The target was an AfsR/SARP family transcriptional regulator from Pseudarthrobacter.

Target sequence: MAVDFHILQHSLTYADGEPVPLEELRTGELLPGWYEDWVIDEQERFRQLRVIALDRAAERALAAGDAEIAETAAMAAINLEPLRESSMILLVRAELAAGNINGAQRSYRRFRSLWQDTFDQEPSFQLGQLMRSELRSRVAALAAS

Starting minibinder: DLEFMAKMKAKPKTKFKKLEKEIDDLEDDDDLPEIAKLIKILFKKIQKLADENPKKFTKMIVELDDIIQLLKVLVEEEKEERKKEKN

Co-folded model of the target and the binder:
């Protein structure tokens, strides 16, 4: 019990030189099944920290050229926070880096649809610009063929 | 040999004709008109390859289809954004 809590706490603060504790970040839950108000508040804080740690893992994996790890980490962040645009940008970047343009298009469409259904607004300009940049790059590459 | 080659060309040429219709349906007032112009130029360039280099033709048709599907998503987004601004 205490060891499991310590392991979960450590998973949020892994150093740049340490291996990413991806499985702990993906599946770790603080005191599951507890219903007290102070526990619920701590569970929410812990979940938010997990999402940040998963984003960091995705960003690090992209810099290392590990598109599969980046997809896994970003997808885990999206599963925790489906409307977090920064995590979706990382997922789309990972899918594009892997050459999976169909996956990137599906992820973009789903996020945009969920955002519009929830807020009746468009998502921020950044995700759209990422997709437009990819379009321009692919057109240029085809033209150079 | 010739029947096999014709079958291979026919499938990419069918895809090519479908893409031609999709390209013709692109609206002039889209926010990405410069990309639509480039796609139309590339389409004509690819068309010349059908007899000269069938393998390159097939590869470029697949790549062009990916580009057109991505463009359609972005054009749809722009139309929805304009609709909401008027409400």
């Amino acid at each position: 019990m205490a060891v499991d809590f310590h392991i979960l706490q450590h998973s949020l603060t892994y150093a740049d030189g340490e291996p990413v504790p991806l499985e702990e970040l993906r599946t770790g839950e603080l005191l599951p099944g507890w219903y007290e108000d102070w526990v619920i508040d701590e569970q929410e804080r812990f979940r938010q920290l997990r999402v940040i740690a998963l984003d960091r893992a995705a960003e690090r994996a992209l810099a290392a050229g590990d598109a599969e790890i980046a997809e896994t980490a970003a997808m885990a962040a999206i599963n925790l926070e489906p409307l977090r645009e920064s995590s979706m940008i990382l997922l789309v970047r990972a899918e594009l880096a892997a050459g999976n343009i169909n996956g990137a298009q599906r992820s973009y469409r789903r996020f945009r649809s969920l955002w519009q259904d929830t807020f009746d607004q468009e998502p921020s300009f950044q995700l759209g610009q990422l997709m437009r940049s990819e379009l321009r790059s692919r057109v240029a590459a085809l033209a150079a063929s | 040999d010739l029947e096999f080659m014709a079958k291979m060309k026919a499938k990419p040429k069918t895809k090519f004709k479908k893409l031609e219709k999709e390209i013709d349906d692109l609206e002039d007032d889209d926010d990405l008109p410069e990309i639509a112009k480039l796609i139309k130029i590339l389409f004509k360039k690819i068309q010349k390859l059908a007899d000269e280099n069938p393998k390159k033709f097939t590869k470029m048709i697949v790549e062009l289809d990916d580009i057109i599907q991505l463009l359609k998503v972005l054009v749809e987004e722009e139309k929805e954004e304009r609709k909401k601004e008027k409400n």

All structures and binding outcomes here were predicted by computation, and none came from an assay.

The first step changed the binder by Ile46→Leu, Leu64→Lys and Val73→Gln. Leu64 had rested on target Leu142, which Ile46 grazed, and Val73 on target Tyr108 and Arg109. Predicted association was strongly disfavored relative to the start, which remained the working design. No reliable pose emerged, perhaps because lysine brought charge to a nonpolar contact.

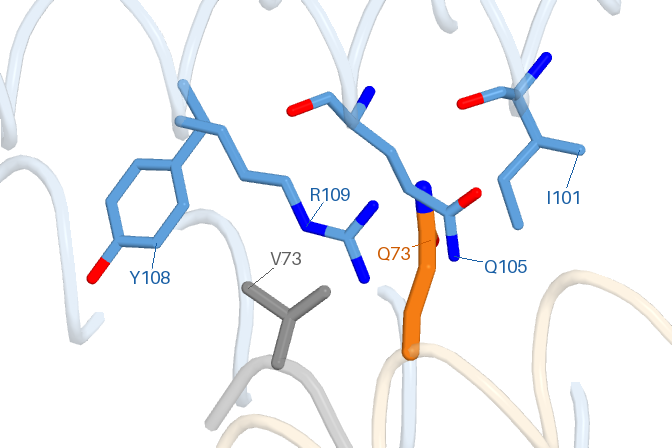
Val73→Gln overlaid on the earlier pose, with the old side chain gray, the new one orange, and target Ile101, Gln105, Tyr108 and Arg109 blue. In every panel, a dashed line is a polar contact in that particular model; the text goes by what most predictions agree on, which may be fewer bonds.

The second step combined Leu38→Met, Leu64→Glu and Lys84→Arg. The leucines had touched target Val139 and Leu142, respectively, while Lys84 skimmed target Gln116 and Glu122. As a result of these changes, predicted affinity was lost. In a shifted pose, Arg84 paired with target Glu122, but both leucine contacts disappeared, which probably outweighed the new salt bridge.

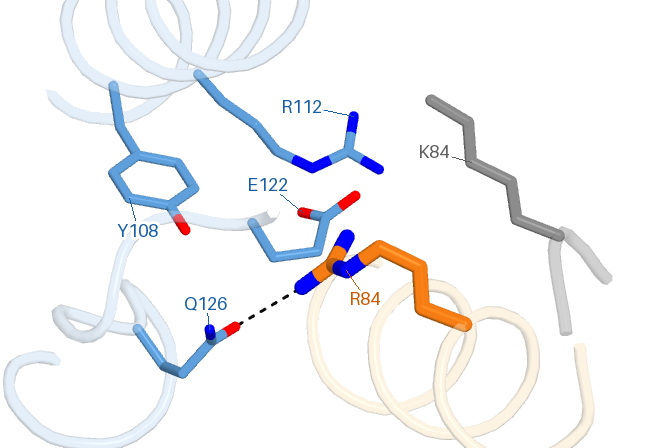
Lys84→Arg in the new pose, with target Arg112, Glu122 and Gln126.

The third step made Asp66→Asn, Val73→Phe and Leu74→Asn. Asp66 had lain against target Ile101, Val73 against target Tyr108 and Arg109, and Leu74 against target Met131, Arg132 and Leu135. The outcome was a large predicted gain in binding, and this became the working design. The binder shifted, setting Phe73 on target Ile101 and Asn74 on target Met131 and Leu135. Asn66 only brushed target Arg138, which gained a salt bridge with binder Glu63. The aromatic ring may have encouraged a better seating, though no change was tested alone.

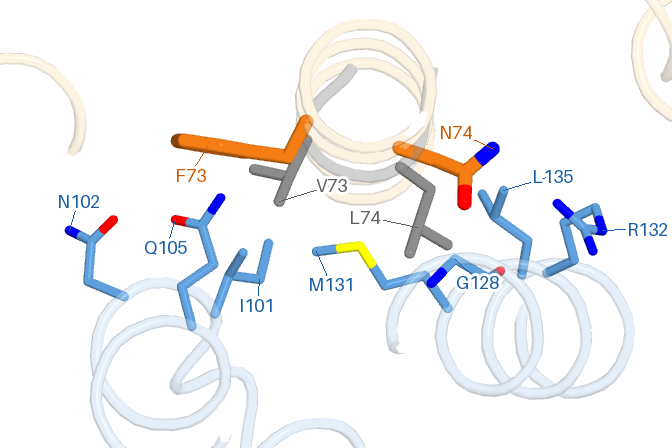
Leu74→Asn and Val73→Phe in the new pose, with target Ile101, Met131 and Leu135.

Next came Glu63→Gln, Leu70→Asn and Glu77→Arg. Glu63 and Glu77 had formed salt bridges with target Arg138 and Arg109, respectively, and Leu70 had nestled among target Ile101, Met131, Glu134 and Leu135. In the prediction, this binder greatly underperformed the working design. It could not be placed with confidence, plausibly because both acids were gone and a polar amide faced a largely hydrophobic patch.

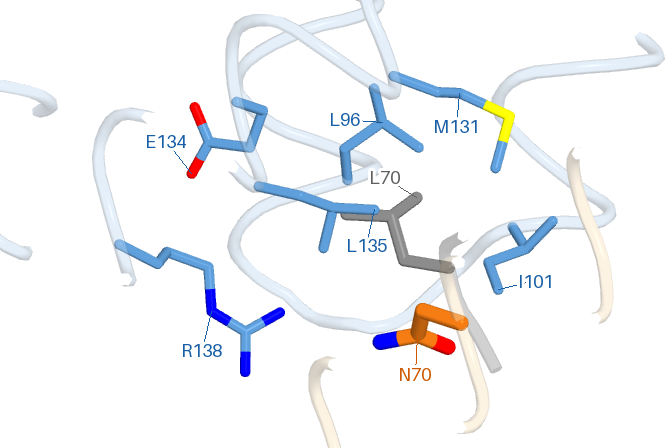
Leu70→Asn with target Ile101, Met131, Glu134 and Leu135.

The fifth step introduced Asp1→Ser, Ile35→Gln and Glu81→Lys. Asp1 had no lasting partner, whereas Ile35 touched target Arg136 and Glu81 target Gln126. Our model estimated that the changes diminished binding. Gln35 lay against target Leu135, and Lys81 approached target Arg132, where repulsion between positive charges may have contributed.

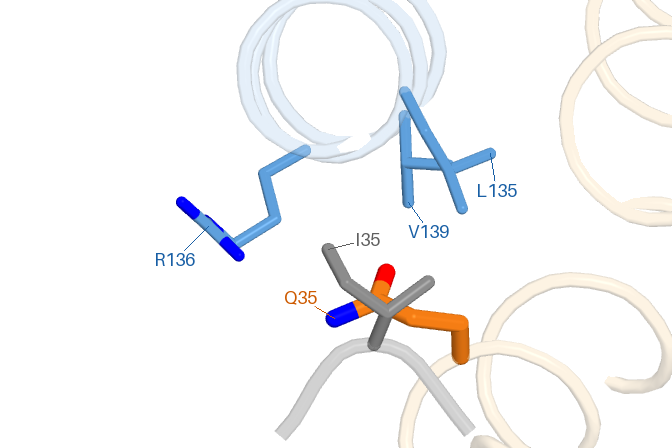
Ile35→Gln with target Leu135, Arg136 and Val139.

The sixth step tried Ile35→Ala, Ile39→Glu and Glu63→Arg. Ile35 had met target Arg136, Glu63 had engaged target Arg138 and Leu142, and Ile39 made no steady contact. For this binder, computed association was heavily disfavored relative to the working design. No dependable pose was found. Facing target Arg138 with another arginine was one likely cost, and trimming Ile35 another.

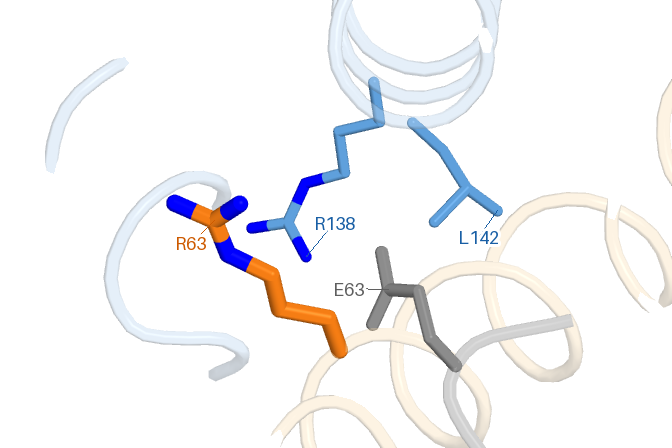
Glu63→Arg with target Arg138 and Leu142.

Leu32→Tyr, Asn66→Tyr and Ile67→Trp followed. Loop residue Leu32 had leaned on target Arg132, Asn66 had grazed target Arg138, and Ile67 had fitted against target Arg138, Val139 and Leu142. With these changes, much predicted affinity was lost. The binder found no convincing placement, suggesting that three bulky rings were more than the interface could accommodate.

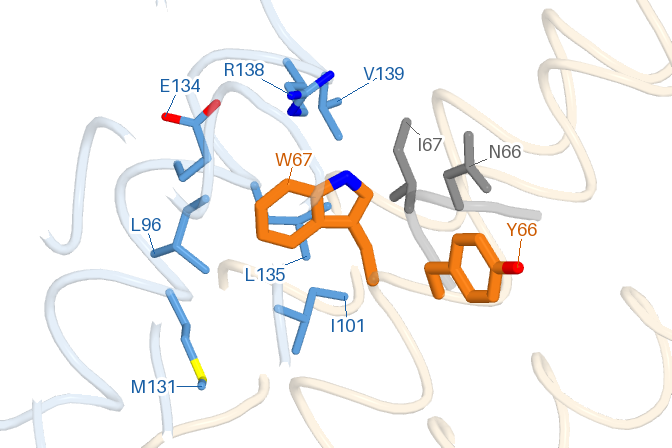
Ile67→Trp and Asn66→Tyr with target Leu135, Arg138 and Val139.

The eighth step made Lys84→Arg alone, late in the binder's third helix, where lysine had touched target Arg112 despite their like charges. The outcome was a predicted gain in binding, and the change was kept. Arg84 held the same contact, while hydrogen bonds appeared from binder Glu81 to the backbone of target Gly128 and from binder Glu85 to target Gln126. The benefit therefore seemed indirect. In the second step, the accompanying changes or the different pose may have masked it.

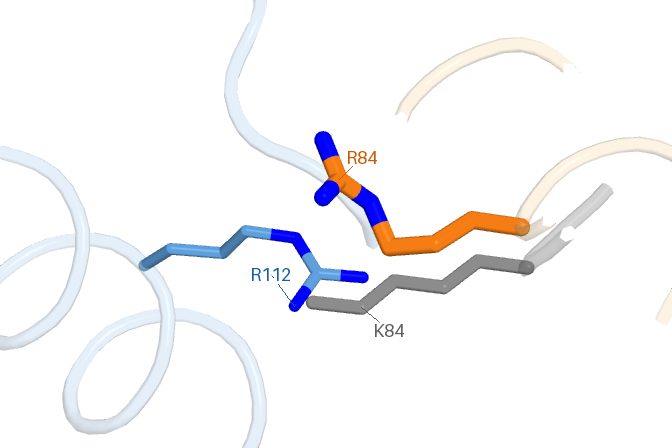
Lys84→Arg with target Arg112.

The ninth step combined Phe73→Leu, Asn74→Leu and Glu81→Lys. Phe73 had covered target Ile101 and Gln105, while Asn74 and Glu81 both hydrogen-bonded to the backbone of target Gly128. The binder bearing these changes was predicted to underperform the working design. Both leucines still touched the target, but Lys81 disengaged, and nonpolar packing apparently did not repay the missing hydrogen bonds.

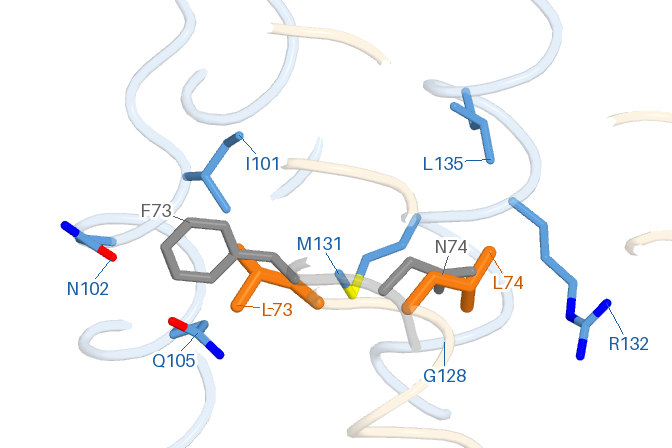
Asn74→Leu and Phe73→Leu with target Ile101, Gln105, Gly128 and Met131.

The tenth step brought Lys56→Arg, Asn74→Ala and Glu77→Met. Lys56 had skimmed target Ser145, Asn74 had bonded to target Gly128, and Glu77 had rested on target Leu127 and Met131. Our model estimated that binding diminished. Arg56 bonded to the backbone of target Ser145 and Met77 added target Tyr108, but alanine could not replace the Asn74 bond, and binder Lys45 released the backbone of target Ala143. Those losses may have dominated.

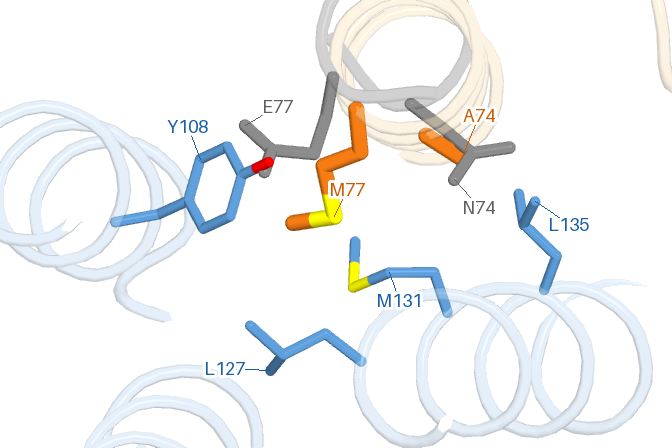
Glu77→Met and Asn74→Ala in the new pose, with target Tyr108, Leu127 and Met131.

The eleventh step made Ala36→Lys, Thr58→Asn and Glu78→Ala. Of the old residues, only Glu78 had a steady partner, forming a salt bridge with target Arg132. Predicted association was favored over the working design, and all three changes were carried forward. Lys36 and Asn58 stayed off the target, and Ala78 scarcely reached it. Binder Leu32 gained contacts with target Leu135 and Arg136 as binder Ile35 moved to target Val139, but the changed residues' own contacts did not explain the gain.

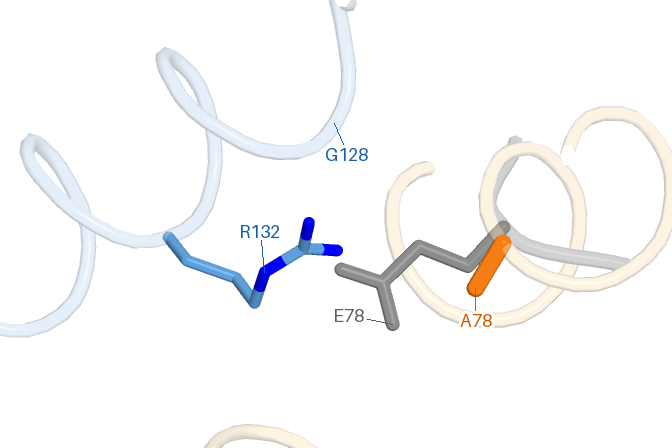
Glu78→Ala with target Gly128 and Arg132.

Then came Asn74→Gly, Glu77→Tyr and Glu81→Asp. Asn74 now hydrogen-bonded to target Arg132, Glu77 touched target Leu127 and Met131, and Glu81 engaged target Gln126, Gly128 and Arg132. As a result of the changes, computed affinity fell sharply. Tyr77 stayed in contact, but Gly74 and Asp81 hardly met the target. Both were probably too short to maintain the polar network, and glycine may also have loosened the helix.

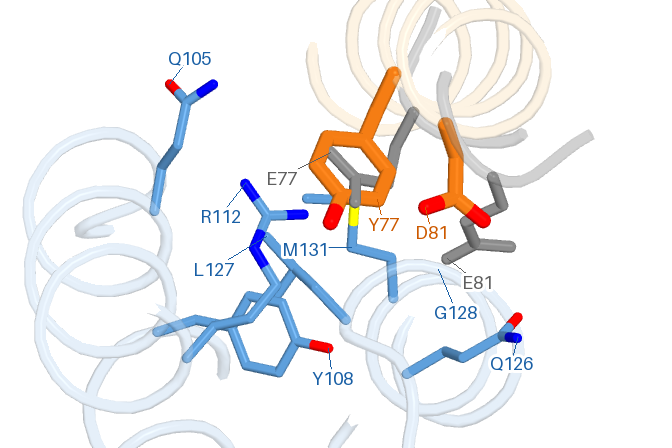
Glu77→Tyr and Glu81→Asp with target Gln126, Leu127, Gly128 and Met131.

The thirteenth step tried Leu64→Met, Phe73→Met and Glu77→Leu. Leu64 had contacted target Leu142, Phe73 target Ile101, Gln105 and Met131, and Glu77 target Leu127 and Met131. The outcome was a large predicted loss of binding. Met64 only grazed target Leu142, while Met73 and Leu77 met target Tyr108 and gave up target Ile101 and Leu127. Shape seemed to matter here beyond hydrophobicity alone.

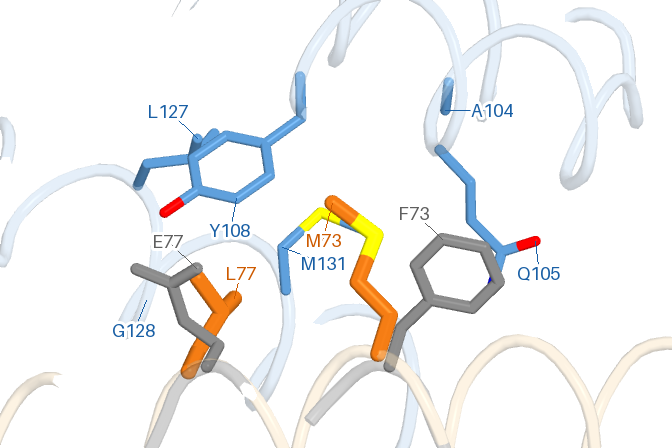
Phe73→Met and Glu77→Leu in the new pose, with target Gln105, Tyr108 and Met131.

The fourteenth step introduced Leu32→Val, Met60→His and Leu70→Arg. Leu32 had touched target Arg132, Leu135 and Arg136, Met60 target Leu142, and Leu70 the patch around target Met131. This binder fell far short of the working design in predicted binding. Arg70 paired with target Glu134 but came close to the like charge of target Arg138, while Val32 lost contact and His60 nearly did. One salt bridge apparently could not offset the repulsion and thinner packing.

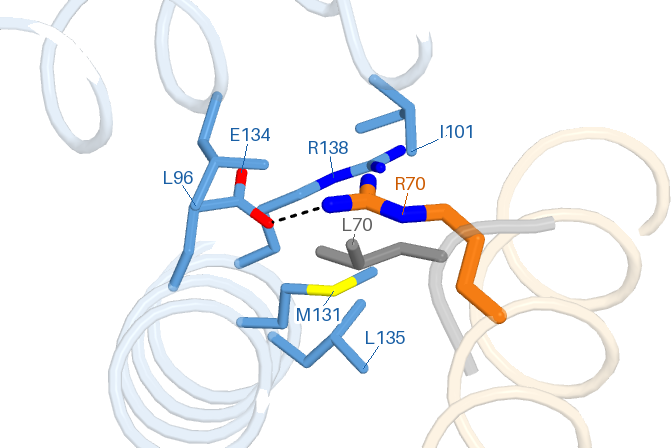
Leu70→Arg with target Ile101, Glu134, Leu135 and Arg138.

The fifteenth step combined Lys45→Pro, Leu70→Ile and Leu71→Met. Lys45 had hydrogen-bonded to the backbone of target Ala143, and both leucines had touched target Leu135. Our model estimated that binding was greatly diminished. Ile70 and Met71 kept that contact, but Pro45 had no steady partner. Proline removed the hydrogen bond and may have distorted the binder's second helix.

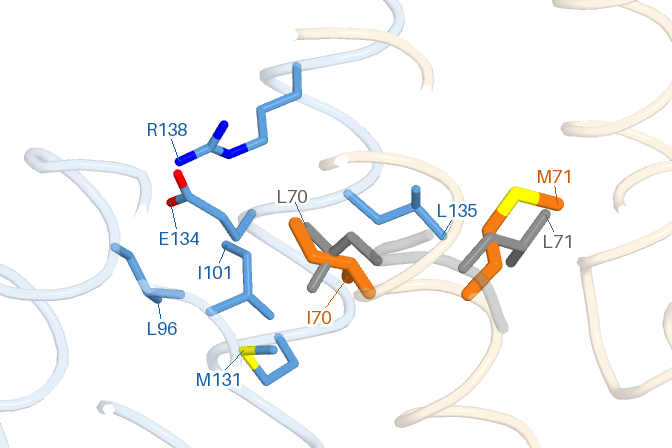
Leu70→Ile and Leu71→Met with target Ile101, Met131 and Leu135.

Asp31→Asn, Leu70→Phe and Glu77→Gly came next. Asp31 had formed a salt bridge with target Arg132, Leu70 had occupied its hydrophobic patch, and Glu77 had lain on target Leu127 and Met131. Modelled association was strongly disfavored relative to the working design. Phe70 additionally reached target Leu96 and Arg138, but Asn31 lacked the salt bridge, Gly77 lost contact, and binder Asn74 no longer bonded to target Arg132. The ring's wider reach probably counted for less than these losses.

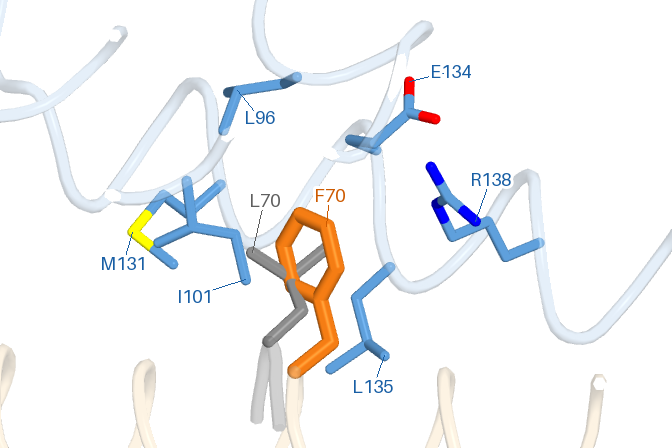
Leu70→Phe with target Leu96, Ile101, Met131 and Arg138.

The seventeenth step made Lys56→Val, Gln69→Ile and Arg84→Asn. Lys56 and Gln69 had brushed target Ser145 and Ile101, respectively, and Arg84 had lain against target Arg112. The binder bearing these changes was predicted to underperform the working design. Neither new hydrophobic residue found firm contact, and Asn84 scarcely reached target Arg112, consistent with a preference for a long side chain there.

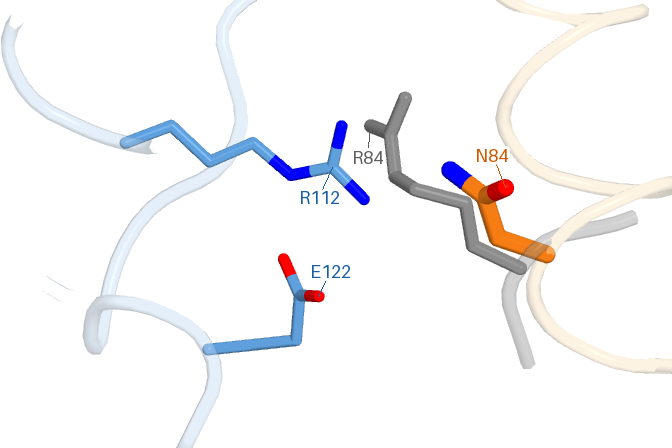
Arg84→Asn with target Arg112 and Glu122.

The eighteenth step made Glu63→Trp alone, replacing a residue that had paired with target Arg138 and touched target Leu142. As a result, a great deal of predicted affinity was lost. Trp63 rested on target Arg138 without a salt bridge, and the distant binder Leu32 lost its contacts. Together with the steps containing glutamine or arginine here, this suggested a need for negative charge, although bulk may also have hurt.

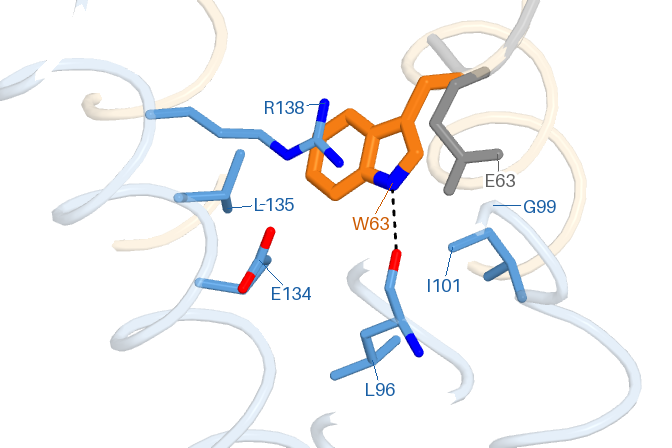
Glu63→Trp in the new pose, with target Ile101, Glu134 and Arg138.

The best design came from the eleventh step. It carried Ala36→Lys, Thr58→Asn, Asp66→Asn, Val73→Phe, Leu74→Asn, Glu78→Ala and Lys84→Arg, and was predicted to bind far better than the start, with a confidently modelled interface.

Final sequence: DLEFMAKMKAKPKTKFKKLEKEIDDLEDDDDLPEIKKLIKILFKKIQKLADENPKKFNKMIVELDNIIQLLKFNVEEAKEERKREKN

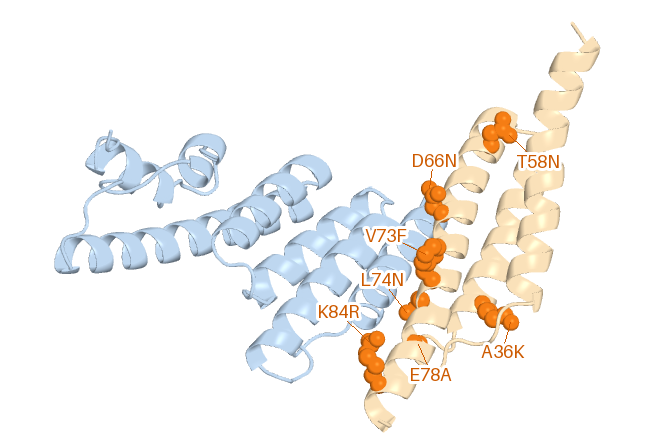
The final complex, with the target pale blue, the binder pale orange, and side chains that differ from the start as orange spheres.

The predictions favored a binder that laid nonpolar side chains along the target helix bearing Met131, Leu135, Val139 and Leu142. Binder Leu32, Ile35, Leu38, Leu42, Met60, Leu64, Ile67, Leu70 and Leu71 supplied these, with Phe73 spanning target Ile101, Gln105 and Met131. Around this core, they favored polar partners with the right charge and reach: Glu63 for target Arg138, Lys45 for the backbone of target Ala143, and Asp31, Asn74 and Glu81 for target Arg132. Arginine was preferred to lysine at binder position 84. Only positions 63 and 84 were tested singly, so the other preferences were inferred from contacts and grouped changes.

The predictions disfavored binders with charged or polar residues at positions 64 and 70, a non-acidic residue at 63, lysine at 81, bulky rings at 66 and 67, or glycine or proline in the contacting helices. New contacts generally did not help when established packing and polar bonds were given up with them.